Fitting a helical minibinder to a hemerythrin-like domain-containing protein

A phenylalanine on one helix of the target, a hemerythrin-like domain-containing protein, lay at the centre of the binding site. Small and nonpolar side chains shared its helix, while a neighbouring strand and loops offered more aromatic rings, charged groups and exposed backbone. The binder was a 90-residue helical miniprotein. Every structure described here, and every gain, loss or lack of change, was a computational estimate rather than a measurement.

Target sequence: MVIRESGLLFRGYNLVHAKYHQTSDNGIDPDLRSGLLTALLNFAESAFSMNKVEYFEMKKFVISFIQDSILAHDSPEEEILIVYAIMDKERKIDKHISKVIVPSLKKVAQAFKRKYNGQNLSEISKFLEFKSTLAAIFGSDTKTVDQKLKGTFF

Starting binder sequence: SELFRRFLEVFRELGLGGESPREILEGLARALVRGSRKPGVSERQVRRAFRLLKELVREALGDDPDYEDYVRIADEALRESLEAVRRRRQ

Predicted structure:
Amino acid sequence: MVIRESGLLFRGYNLVHAKYHQTSDNGIDPDLRSGLLTALLNFAESAFSMNKVEYFEMKKFVISFIQDSILAHDSPEEEILIVYAIMDKERKIDKHISKVIVPSLKKVAQAFKRKYNGQNLSEISKFLEFKSTLAAIFGSDTKTVDQKLKGTFF
Amino acid sequence: SELFRRFLEVFRELGLGGESPREILEGLARALVRGSRKPGVSERQVRRAFRLLKELVREALGDDPDYEDYVRIADEALRESLEAVRRRRQ
């Protein structure tokens, strides 16, 4: 299973978005992606409350996400932080998402908060350096079979 | 109502992108079935979740010729979810 994209959303905008591979299709339009993630989160929260719903299968892809919270410098209260991964649709993904992807999403949230909680979250250019942390946390799930074989031998 | 309006917008946009209402509904229903298997989820919560889903279907797809099929998909997923909760309590 290969993660194609991952990122963090805050107040409807991307703090970070990383694209690791081009999908066989063009993927989800960025504005539709933000709207979809917000709608899916709101639905999941209304139905079961926090983090009971881990992913949605669509026609061509799977979106996994979690909700966490983060404090911005201009607010007295923590606000919703969405962390997500978009991957190709493959059979029998449920176990991998529960055991690997969701825990990795939680690690991403914690790593981001550890570095940036309480800061100005509108200065998104400084978050470009976090893309390497995203890739490292997901590890081999961002790599094709060929990339995994190269990394093993080199 | 804000939730339902957002979903109506998303359904329309995904339809333009090639996703069908049936595929979206199946994805939502399957997500609720998986959610119902999590610890601490009660039968009352499951019934509330599927009431919300069916209300969304009615508002967004109530005029769709396949509406009865959509309701059937939701009801089957509800039954599966209730069975999962009941097995956990045993």
């Amino acid at each position: 299973m290969v993660i194609r994209e991952s990122g963090l959303l805050f107040r409807g905008y991307n703090l970070v978005h990383a694209k690791y591979h081009q999908t066989s299709d063009n993927g989800i339009d960025p504005d539709l992606r933000s709207g979809l993630l917000t709608a899916l989160l709101n639905f999941a929260e209304s139905a079961f409350s926090m983090n009971k719903v881990e992913y949605f299968e669509m026609k061509k892809f799977v979106i996994s996400f979690i909700q966490d919270s983060i404090l911005a410098h201009d607010s007295p209260e923590e606000e919703i932080l969405i962390v997500y991964a978009i991957m190709d649709k493959e059979r029998k993904i449920d176990k991998h998402i529960s055991k690997v992807i969701v825990p990795s999403l939680k690690k991403v949230a914690q790593a981001f908060k550890r570095k940036y909680n309480g800061q100005n979250l509108s200065e998104i250019s400084k978050f470009l350096e976090f893309k390497s942390t995203l890739a490292a946390i997901f590890g081999s799930d961002t790599k094709t079979v060929d990339q995994k074989l190269k990394g093993t031998f080199f | 109502s804000e939730l339902f309006r957002r979903f109506l917008e998303v359904f329309r946009e995904l339809g333009l992108g090639g996703e069908s209402p049936r595929e979206i509904l199946e994805g939502l229903a399957r997500a609720l079935v998986r959610g119902s298997r999590k610890p601490g989820v009660s039968e009352r919560q499951v019934r509330r979740a599927f009431r919300l889903l069916k209300e969304l279907v009615r508002e967004a797809l109530g005029d769709d010729p396949d509406y009865e099929d959509y309701v059937r998909i939701a009801d089957e997923a509800l039954r599966e979810s209730l069975e999962a909760v009941r097995r956990r309590r045993q």

That central ring, target Phe43, initially met binder Leu3, Phe7, Leu28, Leu32 and Leu53. Each round made one swap in the current lead, beginning with the starting binder.

In round 1, p.Ala31Val was expected to hurt binding. Ala31, in the binder's second helix, only grazed target Val53 and Tyr55. Valine pressed against target Val53 and Phe56, while binder Leu3 lost touch with target Phe43. The branched side chain probably needed more room than this spot offered, and the swap was dropped.

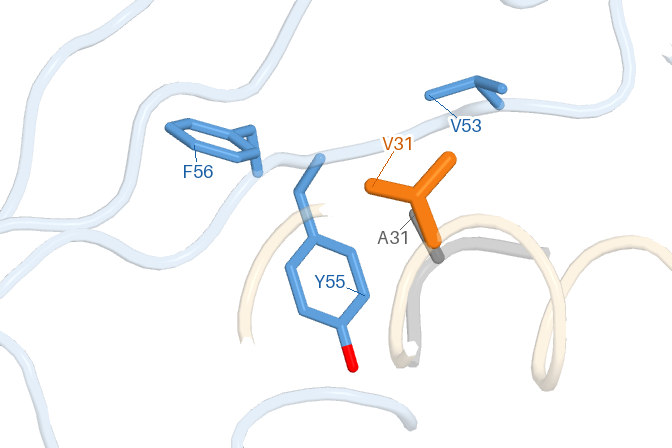
The p.Ala31Val swap beside target Val53, Tyr55 and Phe56, with the old side chain gray, the new one orange and target residues blue. Only one of the repeated predictions is pictured each time, with dashes for its possible hydrogen bonds; the discussion ignores those that don't recur across predictions.

Round 2 brought p.Arg34Met, with no appreciable change predicted. Arg34, also in the second helix, lay against target Tyr55 and hydrogen-bonded to its side chain and backbone. Methionine gave up those bonds but stayed against Tyr55 and reached target Asp94, while binder Lys38 gained a hydrogen bond to target Ser98. The arginine's bonds therefore seemed replaceable, though the current lead kept it.

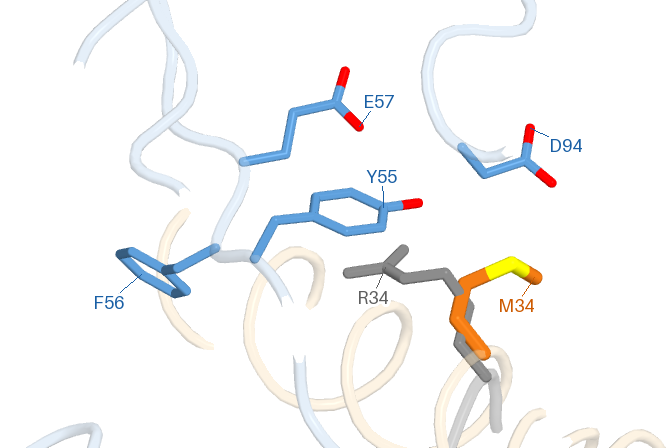
The p.Arg34Met swap with target Tyr55, Phe56, Glu57 and Asp94.

The prediction for p.Val41Gln, in round 3, was that it would hurt. From the loop after the binder's second helix, Val41 rested against target Phe48 and Lys52. Glutamine retained only Phe48. A compact nonpolar group presumably suited the aromatic ring and the lysine's hydrocarbon stem better than a flexible amide, and valine stayed.

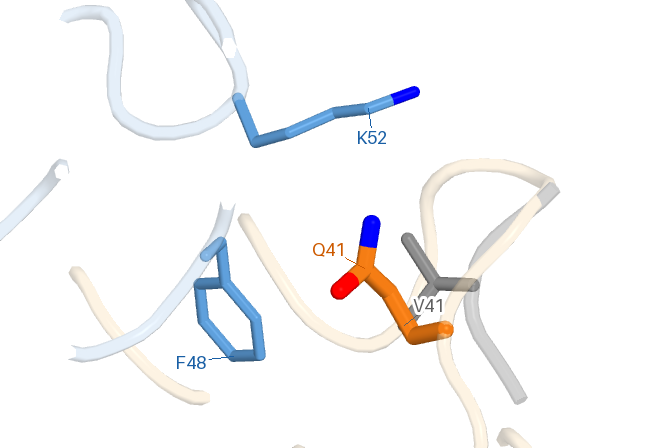
The p.Val41Gln swap with target Phe48 and Lys52.

Round 4 tested p.Leu52Gln, which was expected to hurt. Leu52, in the binder's third helix, leaned on target Ser46. Glutamine hydrogen-bonded to that serine instead, but binder Arg48 lost its bond to the backbone of target Ala47. A new hydrogen bond must repay the cost of taking its partners out of water, and this one may not have done so. Leucine was retained.

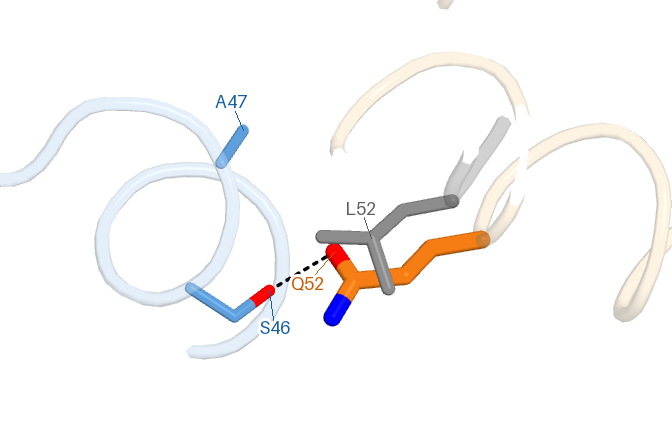
The p.Leu52Gln swap with target Ser46 and Ala47.

With p.Phe7Val in round 5, predicted binding stayed about level. Phe7, in the binder's first helix, spanned target Ala39, Leu40 and Phe43, whereas valine reached only Ala39. Elsewhere, binder Val46 met target Phe48. The contacts did not readily explain why losing so large a ring cost so little, and the current lead was unchanged.

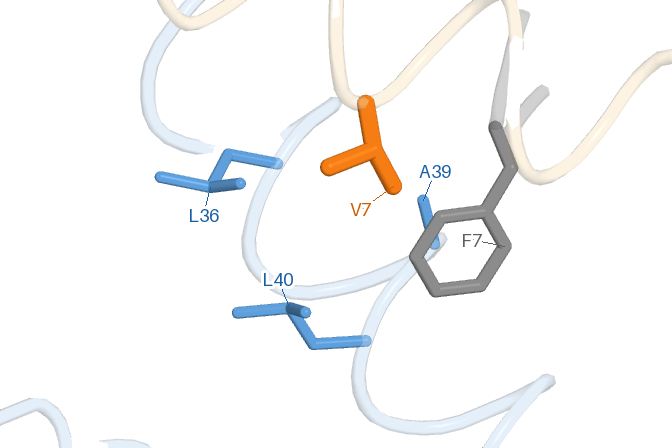
The p.Phe7Val swap with target Leu36, Ala39 and Leu40, the old binder laid onto the new pose.

In round 6, p.Ser36Tyr was expected to hurt badly. Binder Ser36, in the second helix, just brushed target Phe48. Tyrosine made fuller contact with that ring, but binder Leu3 and Phe7 both left target Phe43, and binder Glu23 left target Lys59. Accommodating the bulky side chain apparently disturbed distant parts of the interface, and it was not adopted.

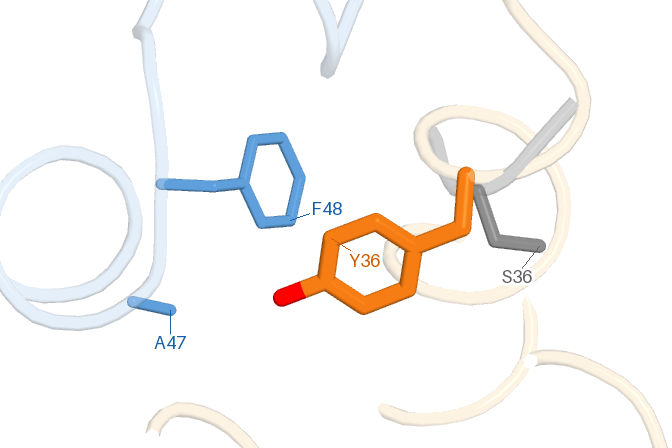
The p.Ser36Tyr swap with target Ala47 and Phe48.

Round 7 introduced p.Leu52Ile, which was predicted to be neutral. Isoleucine preserved the leucine's contact with target Ser46 and added target Phe43, while binder Leu3 lost Phe43 and binder Leu14 lost target Leu32. Set beside the glutamine result, this suggested that nonpolar character at about this size mattered more than exact branching. Leu52 remained.

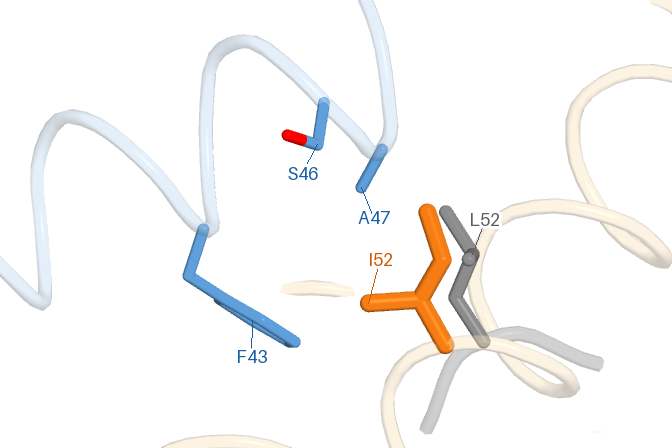
The p.Leu52Ile swap with target Phe43, Ser46 and Ala47.

In round 8, p.Gly27His was expected to help. Having no side chain, Gly27 in the binder's second helix scarcely reached target Phe56 and Glu57. Histidine lay against target Met58 and hydrogen-bonded to the backbone of target Glu57 and Lys59. Binder Glu23 also formed a salt bridge with Lys59, and binder Lys38 bonded to target Ser98. The imidazole ring, able both to donate and to accept hydrogen bonds, probably filled a gap while satisfying exposed backbone. This variant became the current lead.

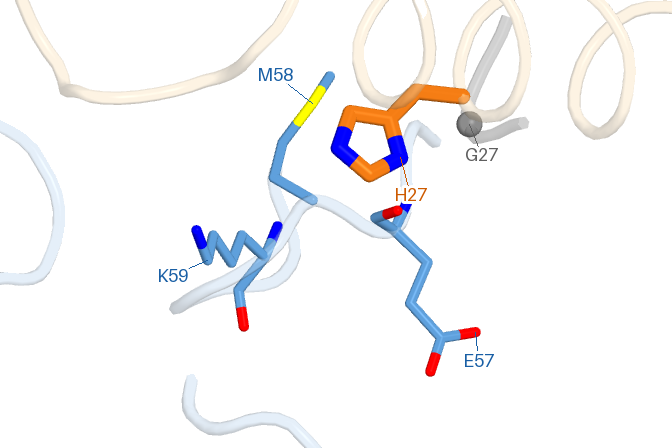
The p.Gly27His swap with target Glu57, Met58 and Lys59.

Round 9 reversed a charge with p.Lys38Glu, and this was expected to hurt severely. From its binder loop, Lys38 touched target Lys52, formed a salt bridge with target Glu54 and hydrogen-bonded to target Ser98. Glutamate held only the Lys52 contact. Replacing an attraction to Glu54 with a likely repulsion offered a ready explanation, and lysine stayed.

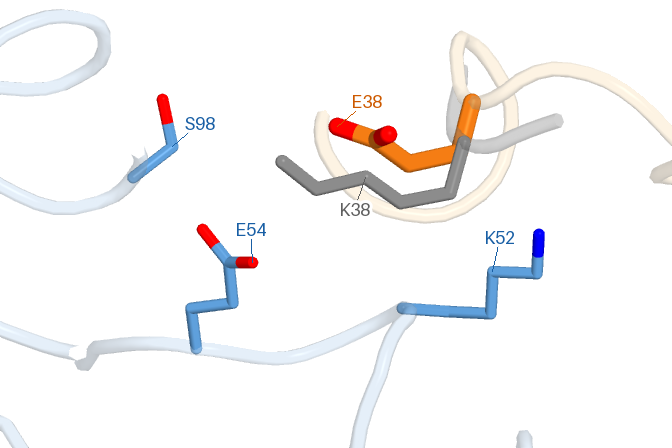
The p.Lys38Glu swap with target Lys52, Glu54 and Ser98.

Round 10 applied p.Ala31Val to the His27 design, where it was predicted to hurt greatly. Binder Ala31 by then sat against target Phe56. With valine, the binder could not be placed reliably, so no new contacts could be read. Together with round 1, this pointed to a tight space suited to a methyl group, and alanine was kept.

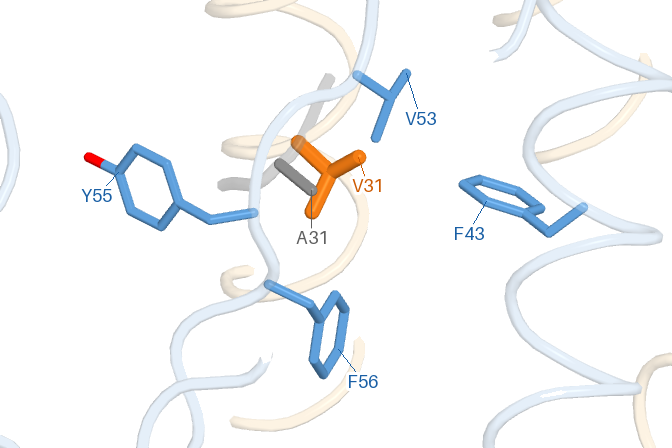
The p.Ala31Val swap with target Phe43, Val53, Tyr55 and Phe56.

In round 11, p.Leu28Arg was expected to hurt heavily. Leu28, in the binder's second helix, nestled against target Phe43 and Phe56. The arginine variant yielded no trustworthy arrangement of the complex. Forcing a long, charged side chain into this nonpolar patch was the likely difficulty, and the swap was discarded.

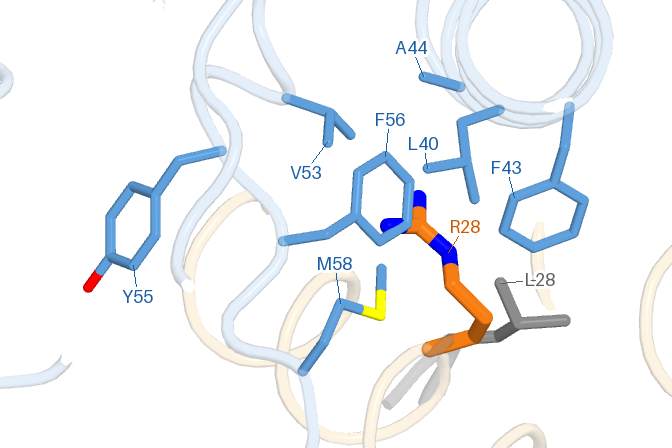
The p.Leu28Arg variant laid onto the earlier design's pose, with target Leu40, Phe43, Ala44, Val53, Tyr55, Phe56 and Met58.

For p.Ala49Ser in round 12, the predicted harm was large. Ala49, in the binder's third helix, fitted against target Ala47 and Phe48. Serine kept both and added a hydrogen bond to the Ala47 backbone, while binder Leu52 lost Ala47. A hydroxyl may have been costly to bury here, but the contacts did not account for so large an effect. Alanine remained.

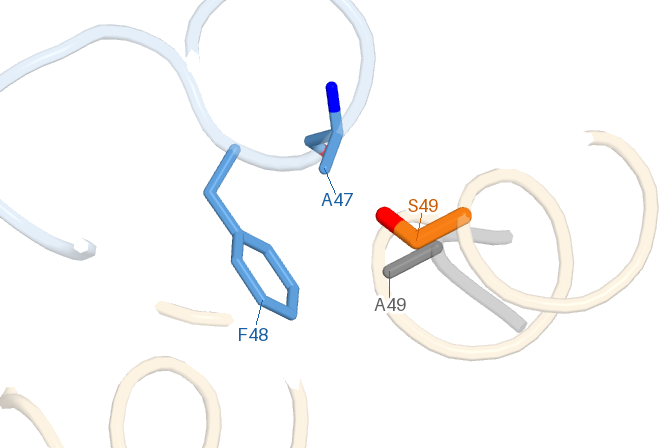
The p.Ala49Ser swap with target Ala47 and Phe48.

Round 13 tried p.Leu52Trp, which was expected to hurt markedly. Binder Leu52 covered target Ser46 and Ala47. Tryptophan met Ser46 and target Phe43 instead, and binder Glu23 lost a contact with target Lys59. Since isoleucine had reached Phe43 harmlessly, the bulk of the indole ring was the more probable cause. The current lead kept leucine.

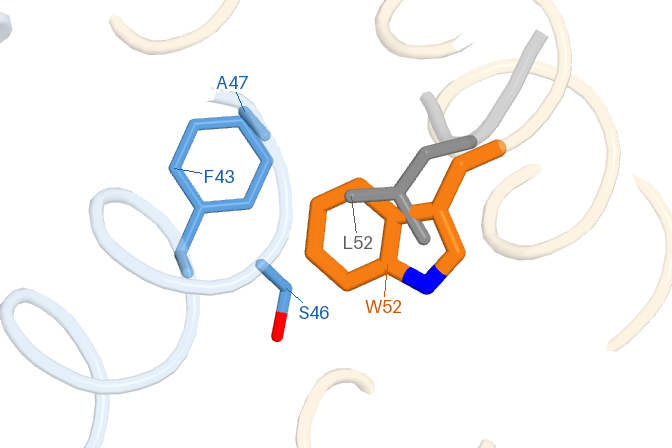
The p.Leu52Trp swap with target Phe43, Ser46 and Ala47.

In round 14, p.Leu32Met was predicted to hurt a great deal. Binder Leu32, in the second helix, touched target Phe43 and Phe48, as did methionine. However, binder Ala31 lost target Phe56, and binder Val10 lost target Ala39. The longer, unbranched chain may have seated the binder differently, although its own contacts gave no clear reason. The swap was not carried forward.

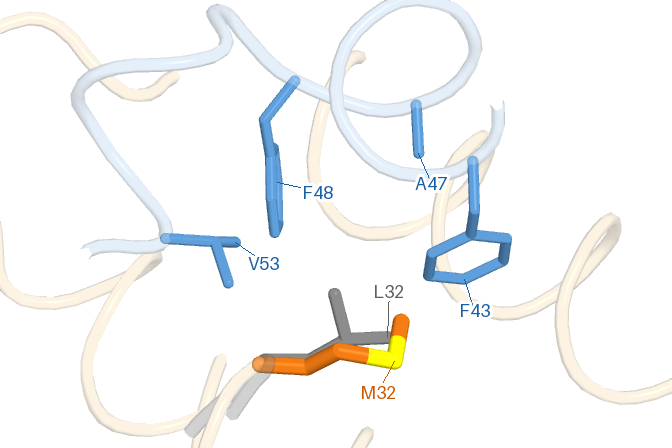
The p.Leu32Met swap with target Phe43, Ala47, Phe48 and Val53.

Round 15 made p.Glu13Val, which was expected to help. Glu13, in the binder's first helix, rested against target Leu32. Valine contacted both target Leu32 and Leu36, and binder Arg6 gained target Ala39. Two leucines offer a carboxylate no charged or hydrogen-bonding side chain, so a nonpolar group was plausibly the better match. Val13 joined His27 in the current lead.

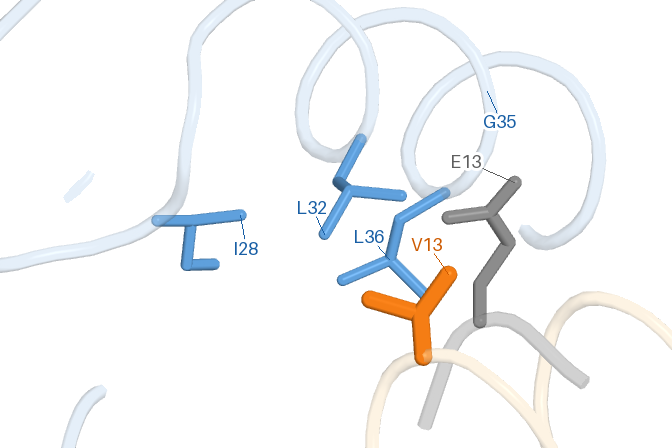
The p.Glu13Val swap with target Ile28, Leu32, Gly35 and Leu36.

In round 16, p.Val13Ile left predicted binding much as it was. Isoleucine maintained valine's contacts with target Leu32 and Leu36 and extended to target Gly35. Removing the charge and covering the leucines had apparently supplied the benefit already, so valine stayed.

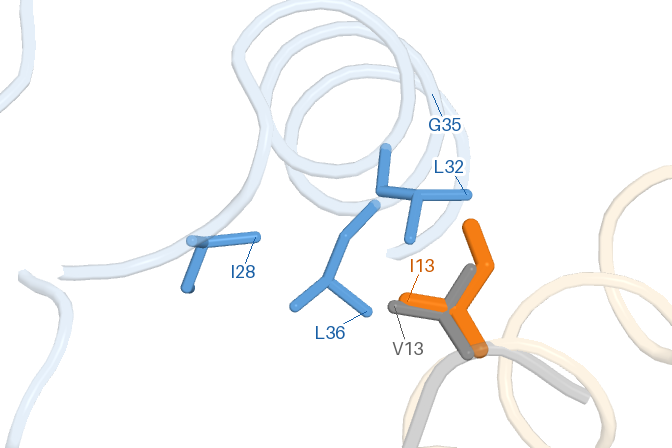
The p.Val13Ile swap with target Ile28, Leu32, Gly35 and Leu36.

Round 17 removed a side chain with p.Arg6Gly, and little difference was expected. Arg6, in the binder's first helix, lay across target Thr38, Ala39 and Asn42, whereas glycine only skimmed Ala39. The arginine had made no hydrogen bond or salt bridge with the target, which may explain why it was dispensable. The current lead stood.

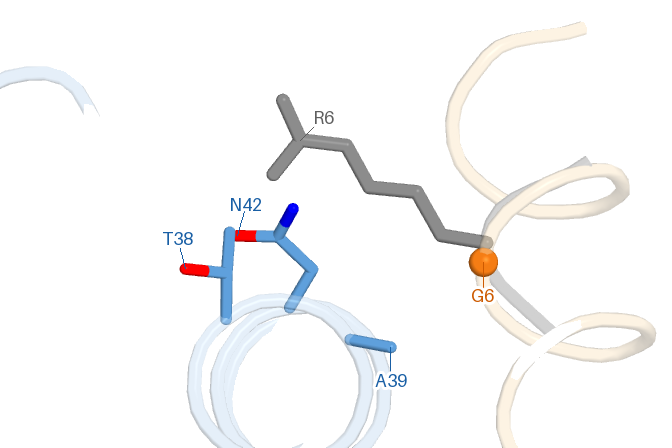
The p.Arg6Gly swap with target Thr38, Ala39 and Asn42.

The best design overall carried p.Glu13Val+p.Gly27His. It was predicted to bind far better than the starting binder, with a confidently modelled interface.

Final binder sequence: SELFRRFLEVFRVLGLGGESPREILEHLARALVRGSRKPGVSERQVRRAFRLLKELVREALGDDPDYEDYVRIADEALRESLEAVRRRRQ

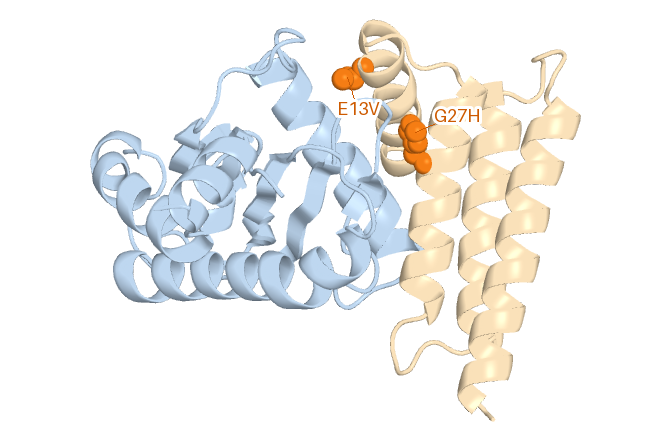
The final complex, with the target pale blue, the binder pale orange and the side chains that differ from the start as orange spheres.

For this target, the predictions favored a closely fitted nonpolar centre. Binder Leu28 and Leu32 covered target Phe43, Phe48 and Phe56, with alanine preferred at binder positions 31 and 49, serine over tyrosine at 36, and valine over glutamine at 41. Leucine or isoleucine suited binder position 52, and valine or isoleucine suited position 13, facing target Leu32 and Leu36.

Around that centre, the predictions favored histidine at binder position 27, bonded to the backbone of target Glu57 and Lys59, and lysine at 38, paired with target Glu54. Binder positions 6, 7 and 34 tolerated the swaps tried. The changes to avoid were extra bulk at binder positions 31, 36 and 52, polar or charged groups at 28, 41, 49 and 52, methionine at 32, and a negative charge at 13 or 38.